The target is a bacterial DUF6504 domain-containing protein.

Target sequence: MTRLWTAGQEIRVQRDAHGKLLKFTWQGRTHPIQKVRQRWQVDADWWSEEGRVFREYFAVTTTDGLLCVLYFDFLDEQWYIAKCYD

Starting binder sequence: NNAHIRIMTMIMIVRGRPFRVTYFIEPDPEESEEEQAAFMRRIMRITYDIPYEIAEEKDRANQ

The two are predicted to dock like this:
């Protein structure tokens, strides 16, 4: 069954010393990351301090069978999960 | 294996606003061409939808 969330929920992400994504914790569960399948950045409204969007997105597969879209928001320096598919 | 990251930047116009989208593309040598193509079709849909979802979030925030 596929689940979609369009508004980001804050998550915790653990990385190794080289910056590789290791796992993330969402809704009290920890999901080890198997592979980063695609990475992209979105930059919008760069002329507006209050309206700017600058995020780096990661489509990851997890060892427990999920495909998730995570992002790091460069402006508030927090991680979010945007989408999760089982 | 001489995998190289390819960087592609695109501008998408969404509701009159420009979005710069930069892809970092790295082929997976362990996947067949068919597997890569199937994943690319799925991820392209997801990446295409993101700017529209952001624009919608911003419109709600302005209400």
């Amino acid at each position: 069954m596929t689940r979609l969330w369009t508004a980001g929920q804050e998550i915790r992400v653990q990385r190794d010393a080289h910056g590789k994504l290791l796992k993330f914790t969402w809704q009290g569960r920890t999901h080890p990351i198997q592979k980063v399948r695609q990475r992209w950045q979105v930059d919008a409204d760069w002329w507006s301090e209050e309206g700017r969007v600058f995020r780096e997105y990661f489509a990851v597969t997890t060892t427990d069978g999920l495909l998730c879209v995570l992002y790091f928001d460069f402006l508030d320096e927090q991680w979010y999960i945007a989408k999760c598919y089982d | 294996n001489n995998a190289h990251i390819r960087i592609m930047t695109m501008i998408m116009i969404v509701r009159g606003r420009p979005f710069r989208v930069t892809y970092f593309i790295e082929p997976d040598p362990e996947e067949s061409e068919e597997e890569q193509a199937a994943f690319m079709r799925r991820i392209m849909r997801i990446t295409y939808d993101i700017p529209y979802e952001i624009a919608e979030e911003k419109d709600r925030a302005n209400q």

All structures and outcomes here are computed predictions, and none has been checked by experiment.

## Candidate 1: I25M

Ile25, on the binder's second strand, only grazes target Gln38. Replacing it with methionine leaves the modelled interface about as good as before, so the starting design remains the baseline. Met25 makes the same marginal contact, which suggests that neither side chain contributes much.

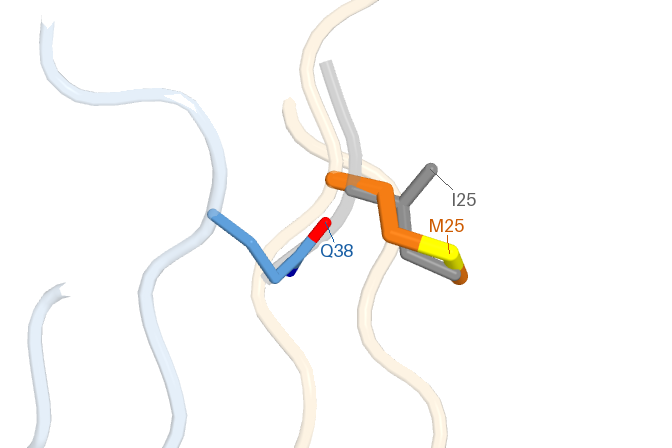
I25M beside target Gln38, with the old side chain gray, the new one orange and the target blue. The close-ups each come from a single predicted structure, whose polar contacts are dashed; the text follows the consensus of the predictions, so the two can differ.

## Candidate 2: F19W+K58R

Binder Phe19, on the second strand, rests against target Ala44. Lys58, on the binder's helix, forms a salt bridge with target Asp45 and a hydrogen bond to the Gly51 backbone. The pair is favored by the calculation, and both substitutions enter the baseline.

Trp19 spans target Val42, Ala44 and Val53. Arg58 keeps the backbone bond, while binder Arg17 takes over the salt bridge. The larger ring plausibly buries more nonpolar surface, though neither substitution is tested alone.

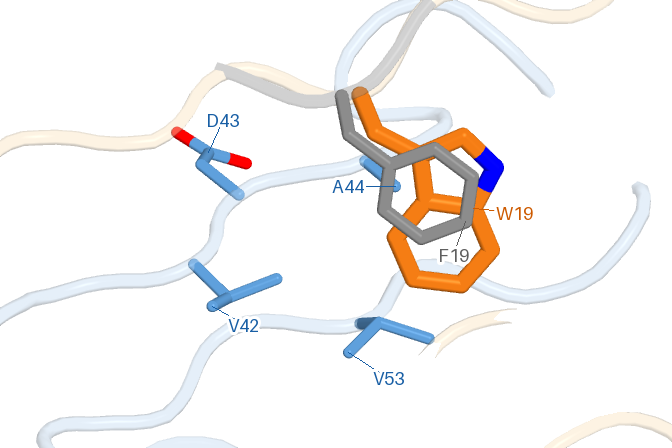
F19W with target Val42, Asp43, Ala44 and Val53.

## Candidate 3: E31K+I46F

Glu31, in a binder loop, pairs with target Arg37, and Ile46 on the helix touches target Lys83. This candidate is a far poorer predicted binder and is dropped. Phe46 reaches target Trp40, Val69, Lys83 and Tyr85, but Lys31 has no lasting partner. Reversing the charge near Arg37 may outweigh the added packing, or the ring may crowd its site.

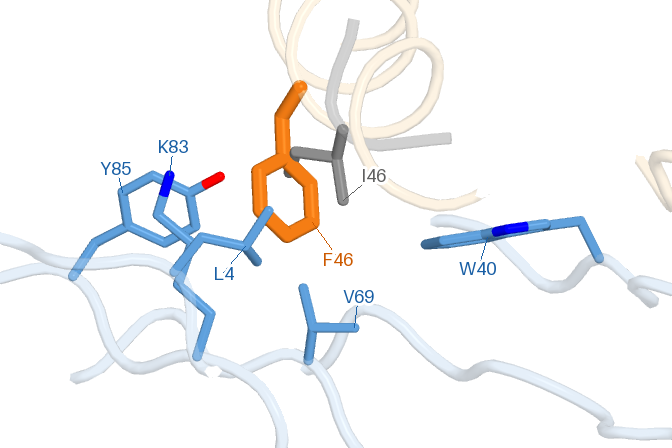
I46F with target Trp40, Val69, Lys83 and Tyr85.

## Candidate 4: E31Q+R58P

In the baseline, binder Glu31 bridges to target Arg37, and binder Arg58 bonds to the backbone of target Gly51. With both replaced, the modelled interface deteriorates sharply. Gln31 only brushes Arg37, Pro58 makes no steady contact, and the binder shifts. The lost charge pair and proline's tendency to disrupt a helix are both plausible causes.

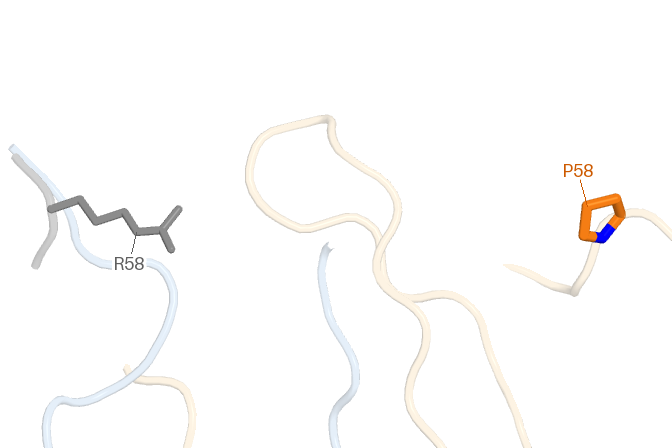
R58P with the old binder overlaid on the new pose, and no target residue near enough to draw.

## Candidate 5: F39S+I50A

On the binder's helix, Phe39 lies against target Arg37 and Leu67, and Ile50 against target Tyr57. The calculation strongly disfavors shrinking them together. Ser39 hardly reaches Arg37, and Ala50 loses steady contact. The helix probably needs nonpolar bulk on this face, although the cost cannot be divided between the two positions.

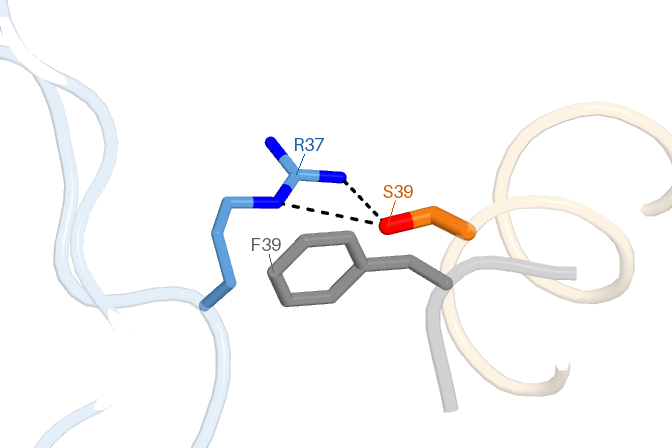
F39S near target Arg37, with the old binder overlaid on the new pose.

## Candidate 6: F24V+I54T

Binder Phe24 hydrogen-bonds through its backbone to target Gln38 and Arg39 and lies across Arg39 and Gln41. Binder Ile54 meets target Val53 and Arg55. The result is a much poorer predicted binder that cannot be placed reliably on the target, so there are no new contacts to interpret. Smaller side chains may weaken packing on strand and helix at once.

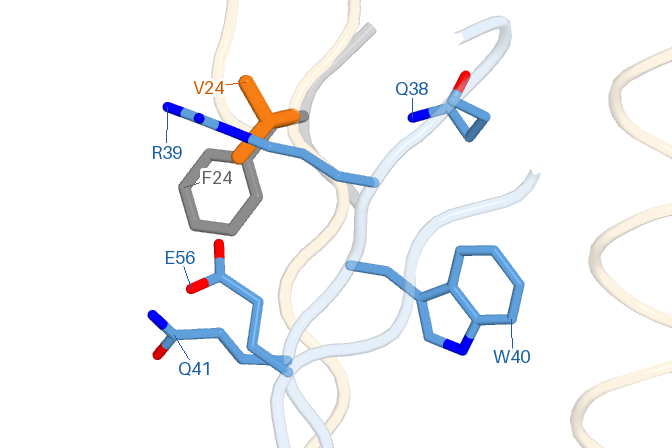
F24V with target Gln38, Arg39, Trp40 and Gln41.

## Candidate 7: T47D

Thr47, on the binder's helix, hydrogen-bonds to target Trp40. Aspartate here is heavily disfavored by the calculation. Asp47 gains a salt bridge to target Lys83 and a hydrogen bond to Tyr85, but the binder shifts, and its Trp19, Ile43 and Ile50 each lose packing. Satisfying a charge on this largely nonpolar face seems to come at the expense of the surrounding fit.

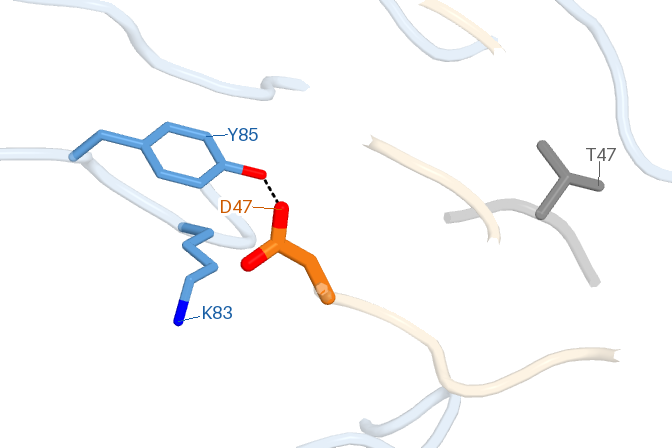
T47D with target Lys83 and Tyr85, the old binder overlaid on the new pose.

## Candidate 8: I46Q

Binder Ile46 leans on target Lys83. When it becomes glutamine, the modelled interface deteriorates greatly. Gln46 hydrogen-bonds to target Tyr85, but binder Glu53 loses its salt bridge to Lys83, and binder Thr47 its bond to target Trp40. The new polar contact apparently cannot repay the disturbance to its neighbors.

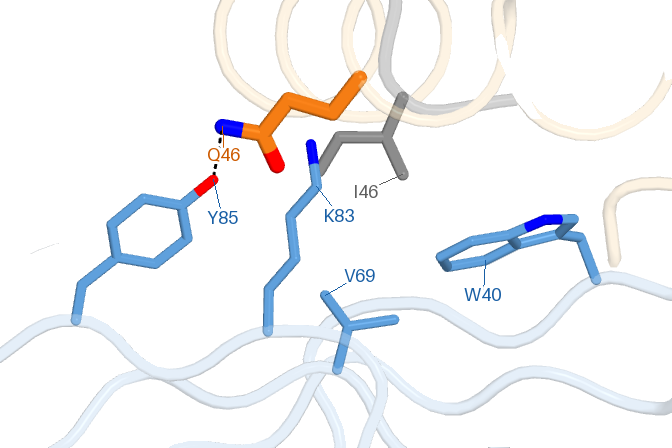
I46Q with target Trp40, Val69, Lys83 and Tyr85.

## Candidate 9: R20K

Binder Arg20 pairs backbone to backbone with target Asp43, forms a salt bridge with it, and lies against both Asp43 and Trp46. The calculation is indifferent to lysine, and the baseline stands. Lys20 retains only the backbone bond, suggesting that strand pairing matters more here than the side chain does.

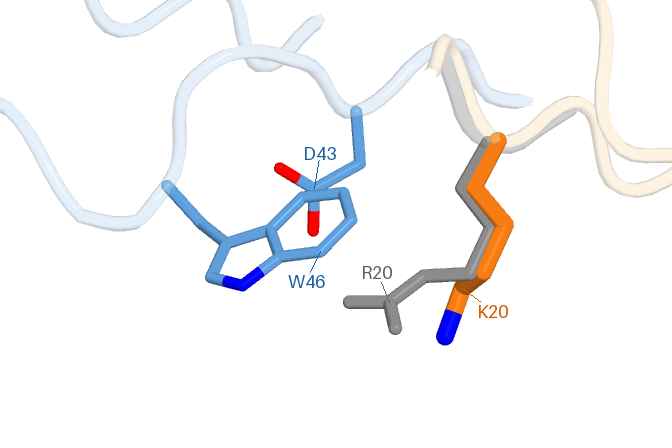
R20K with target Asp43 and Trp46.

## Candidate 10: I13P+Y23F

Ile13, on the binder's first strand, has no lasting target contact, while binder Tyr23 sits against target Trp40. This candidate is a comparable predicted binder and is not kept. Pro13 stays out of the interface, and Phe23 still meets Trp40, so the tyrosine hydroxyl appears dispensable.

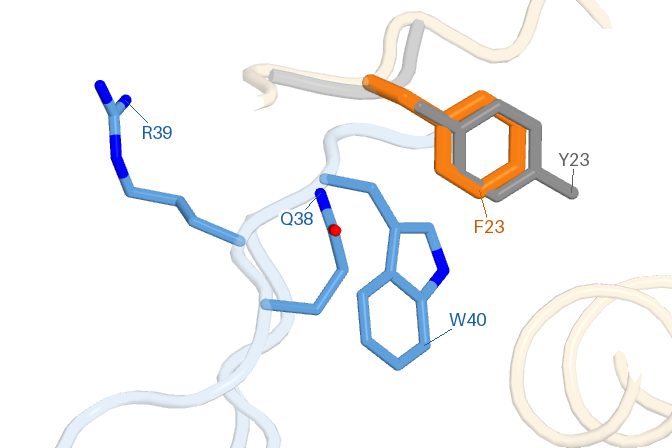
Y23F with target Gln38, Arg39 and Trp40.

## Candidate 11: P51L

Pro51 lies within the binder's helix and makes no steady contact with the target. With leucine the modelled interface improves, and P51L joins F19W+K58R in the baseline.

Leu51 reaches target Val42. Elsewhere, binder Arg17 gives up its salt bridge and, with Pro18, settles against target Trp46. Leucine likely helps by adding nonpolar contact and by restoring the backbone NH that a helix uses for hydrogen bonding.

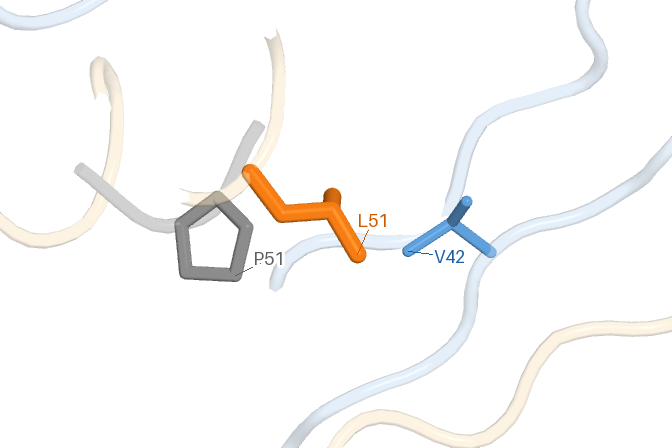
P51L beside target Val42.

## Candidate 12: R20N+I43D

Binder Arg20 holds target Asp43 by a backbone bond and a salt bridge, and Ile43 on the helix nestles against target Gln38 and Trp40. The double substitution gives a poorer predicted binder than the new baseline.

Asn20 preserves the strand pairing, whereas the binder's new Asp43 loses Trp40, and binder Phe39 parts from target Leu67. A charge in place of nonpolar Ile43 is the likelier cause, though it is not isolated.

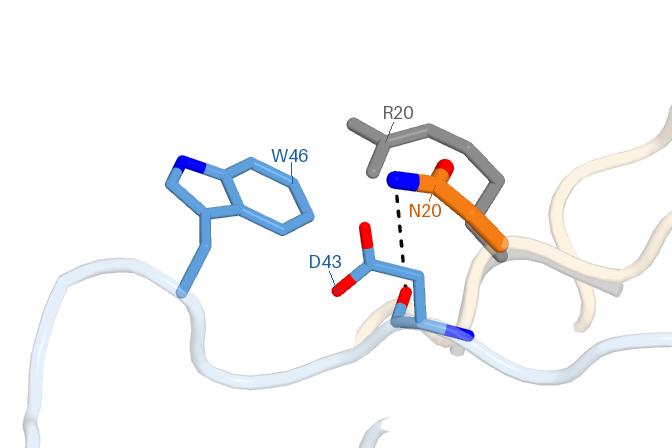
R20N with target Asp43 and Trp46.

## Candidate 13: F24M

Binder Phe24 now covers target Arg39, Trp40 and Gln41, with backbone bonds to Gln38 and Arg39. Methionine is neither favored nor disfavored, so phenylalanine stays. Met24 reproduces all these contacts, implying that a long nonpolar side chain can stand in for the ring.

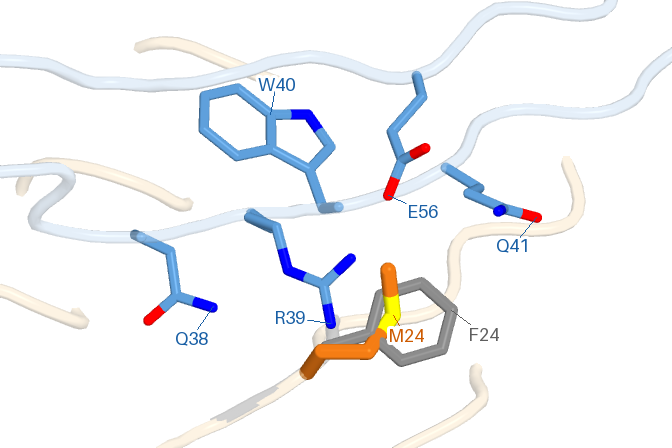
F24M with target Gln38, Arg39, Trp40 and Gln41.

## Candidate 14: F24Y+R58N

Binder Phe24 lies along that same target strand, while binder Arg58 touches target Trp5, Trp47 and Gly51 and bonds to the Gly51 backbone. The modelled interface holds level, and the baseline is unchanged. Tyr24 keeps its backbone bonds and its contact with target Arg39 and Gln41, and Asn58 touches only Trp47. The arginine's wider reach seems to count for little.

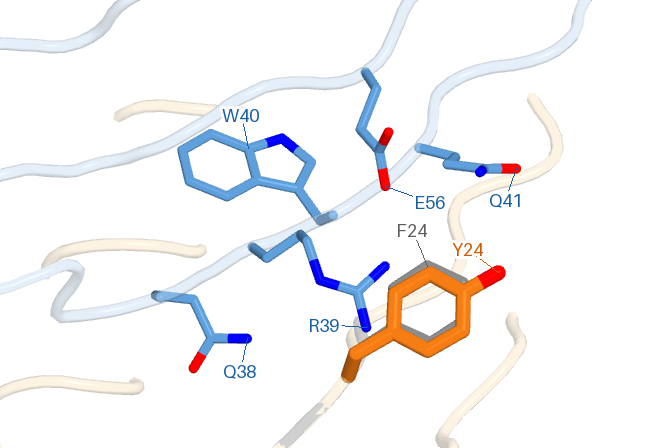
F24Y with target Gln38, Arg39, Trp40 and Gln41.

## Candidate 15: Y23D

Binder Tyr23 presses against target Gln38 and Trp40. Aspartate makes this a far poorer predicted binder. Asp23 merely skims target Gln38, Arg39 and Trp40. Since phenylalanine is tolerated here, the likely cost is the loss of the ring, the arrival of a charge, or both.

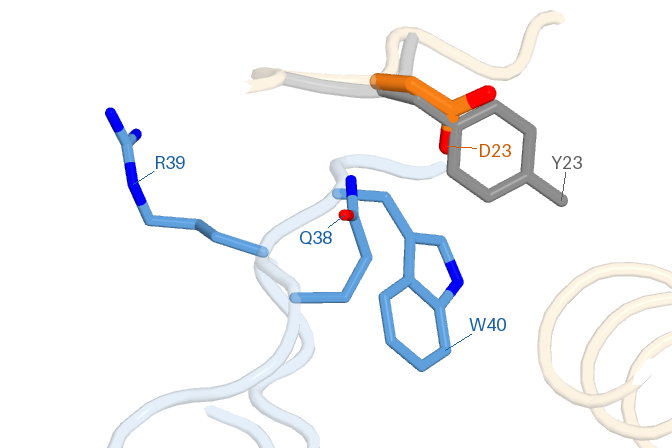
Y23D with target Gln38, Arg39 and Trp40.

## Candidate 16: R58I

Binder Arg58 contacts target Trp5 and Trp47 and bonds to the Gly51 backbone. Isoleucine fares about equally in the calculation and is not adopted. Ile58 keeps both tryptophan contacts but loses Gly51, while binder Glu57 gains hydrogen bonds to target Thr6. These changes may offset one another, or the position may simply be permissive.

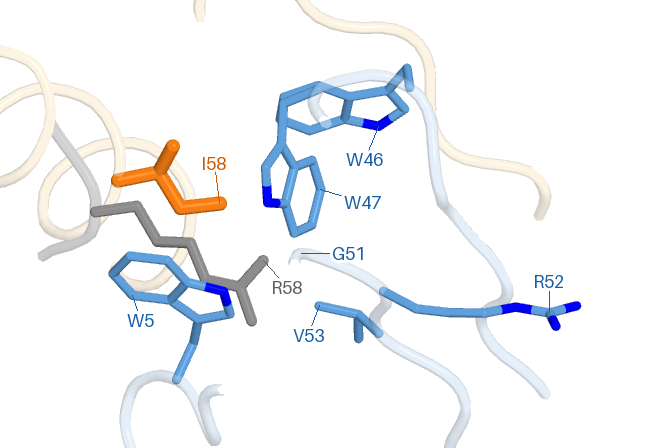
R58I with target Trp5, Trp47 and Gly51.

## What the predictions favor

The best design carries F19W+P51L+K58R. It is a far better predicted binder than the starting design, and its interface is modelled with confidence.

Final binder sequence: NNAHIRIMTMIMIVRGRPWRVTYFIEPDPEESEEEQAAFMRRIMRITYDILYEIAEERDRANQ

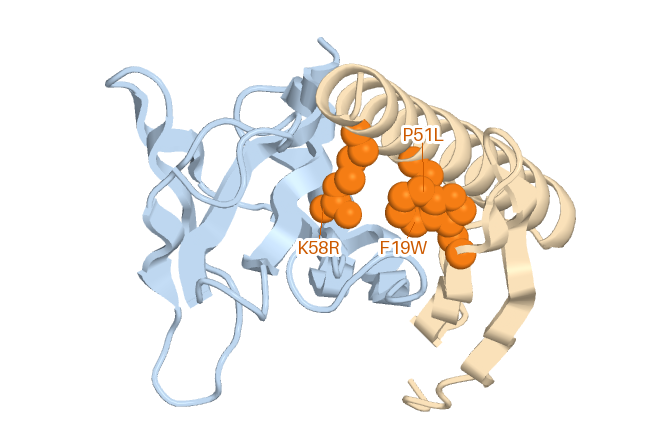
The final complex, with the target pale blue, the binder pale orange and the side chains of F19W+P51L+K58R as orange spheres.

The predictions favor a binder that pairs a strand with the target and lays a nonpolar helix face alongside it. Binder positions 20, 22 and 24 make backbone bonds to target Asp43, Gln41 and Arg39. On that strand, position 23 suits an aromatic ring against target Trp40, and position 24 accepts phenylalanine, methionine or tyrosine. Tryptophan at 19, favored together with Arg58, covers target Ala44, Trp47 and Val53.

On the binder's helix, the favored pattern is nonpolar bulk at 39, 43, 46, 50 and 54, a small neutral threonine at 47, and leucine at 51 facing target Val42. The evidence for 39, 43, 50 and 54 comes only from paired substitutions. Binder Asp28, Glu31 and Glu53 complement target Lys35, Arg37 and Lys83, and both candidates that replace Glu31 are strongly disfavored. There is more freedom at binder position 20, which accepts lysine, and at 58, which accepts isoleucine or asparagine.

The calculation argues against aspartate at binder positions 23 and 47, glutamine at 46 and, less certainly, aspartate at 43, proline at 58 or smaller residues at the nonpolar anchors. A new hydrogen bond or salt bridge is not expected to help if it disrupts the contacts around target Trp40 and Lys83.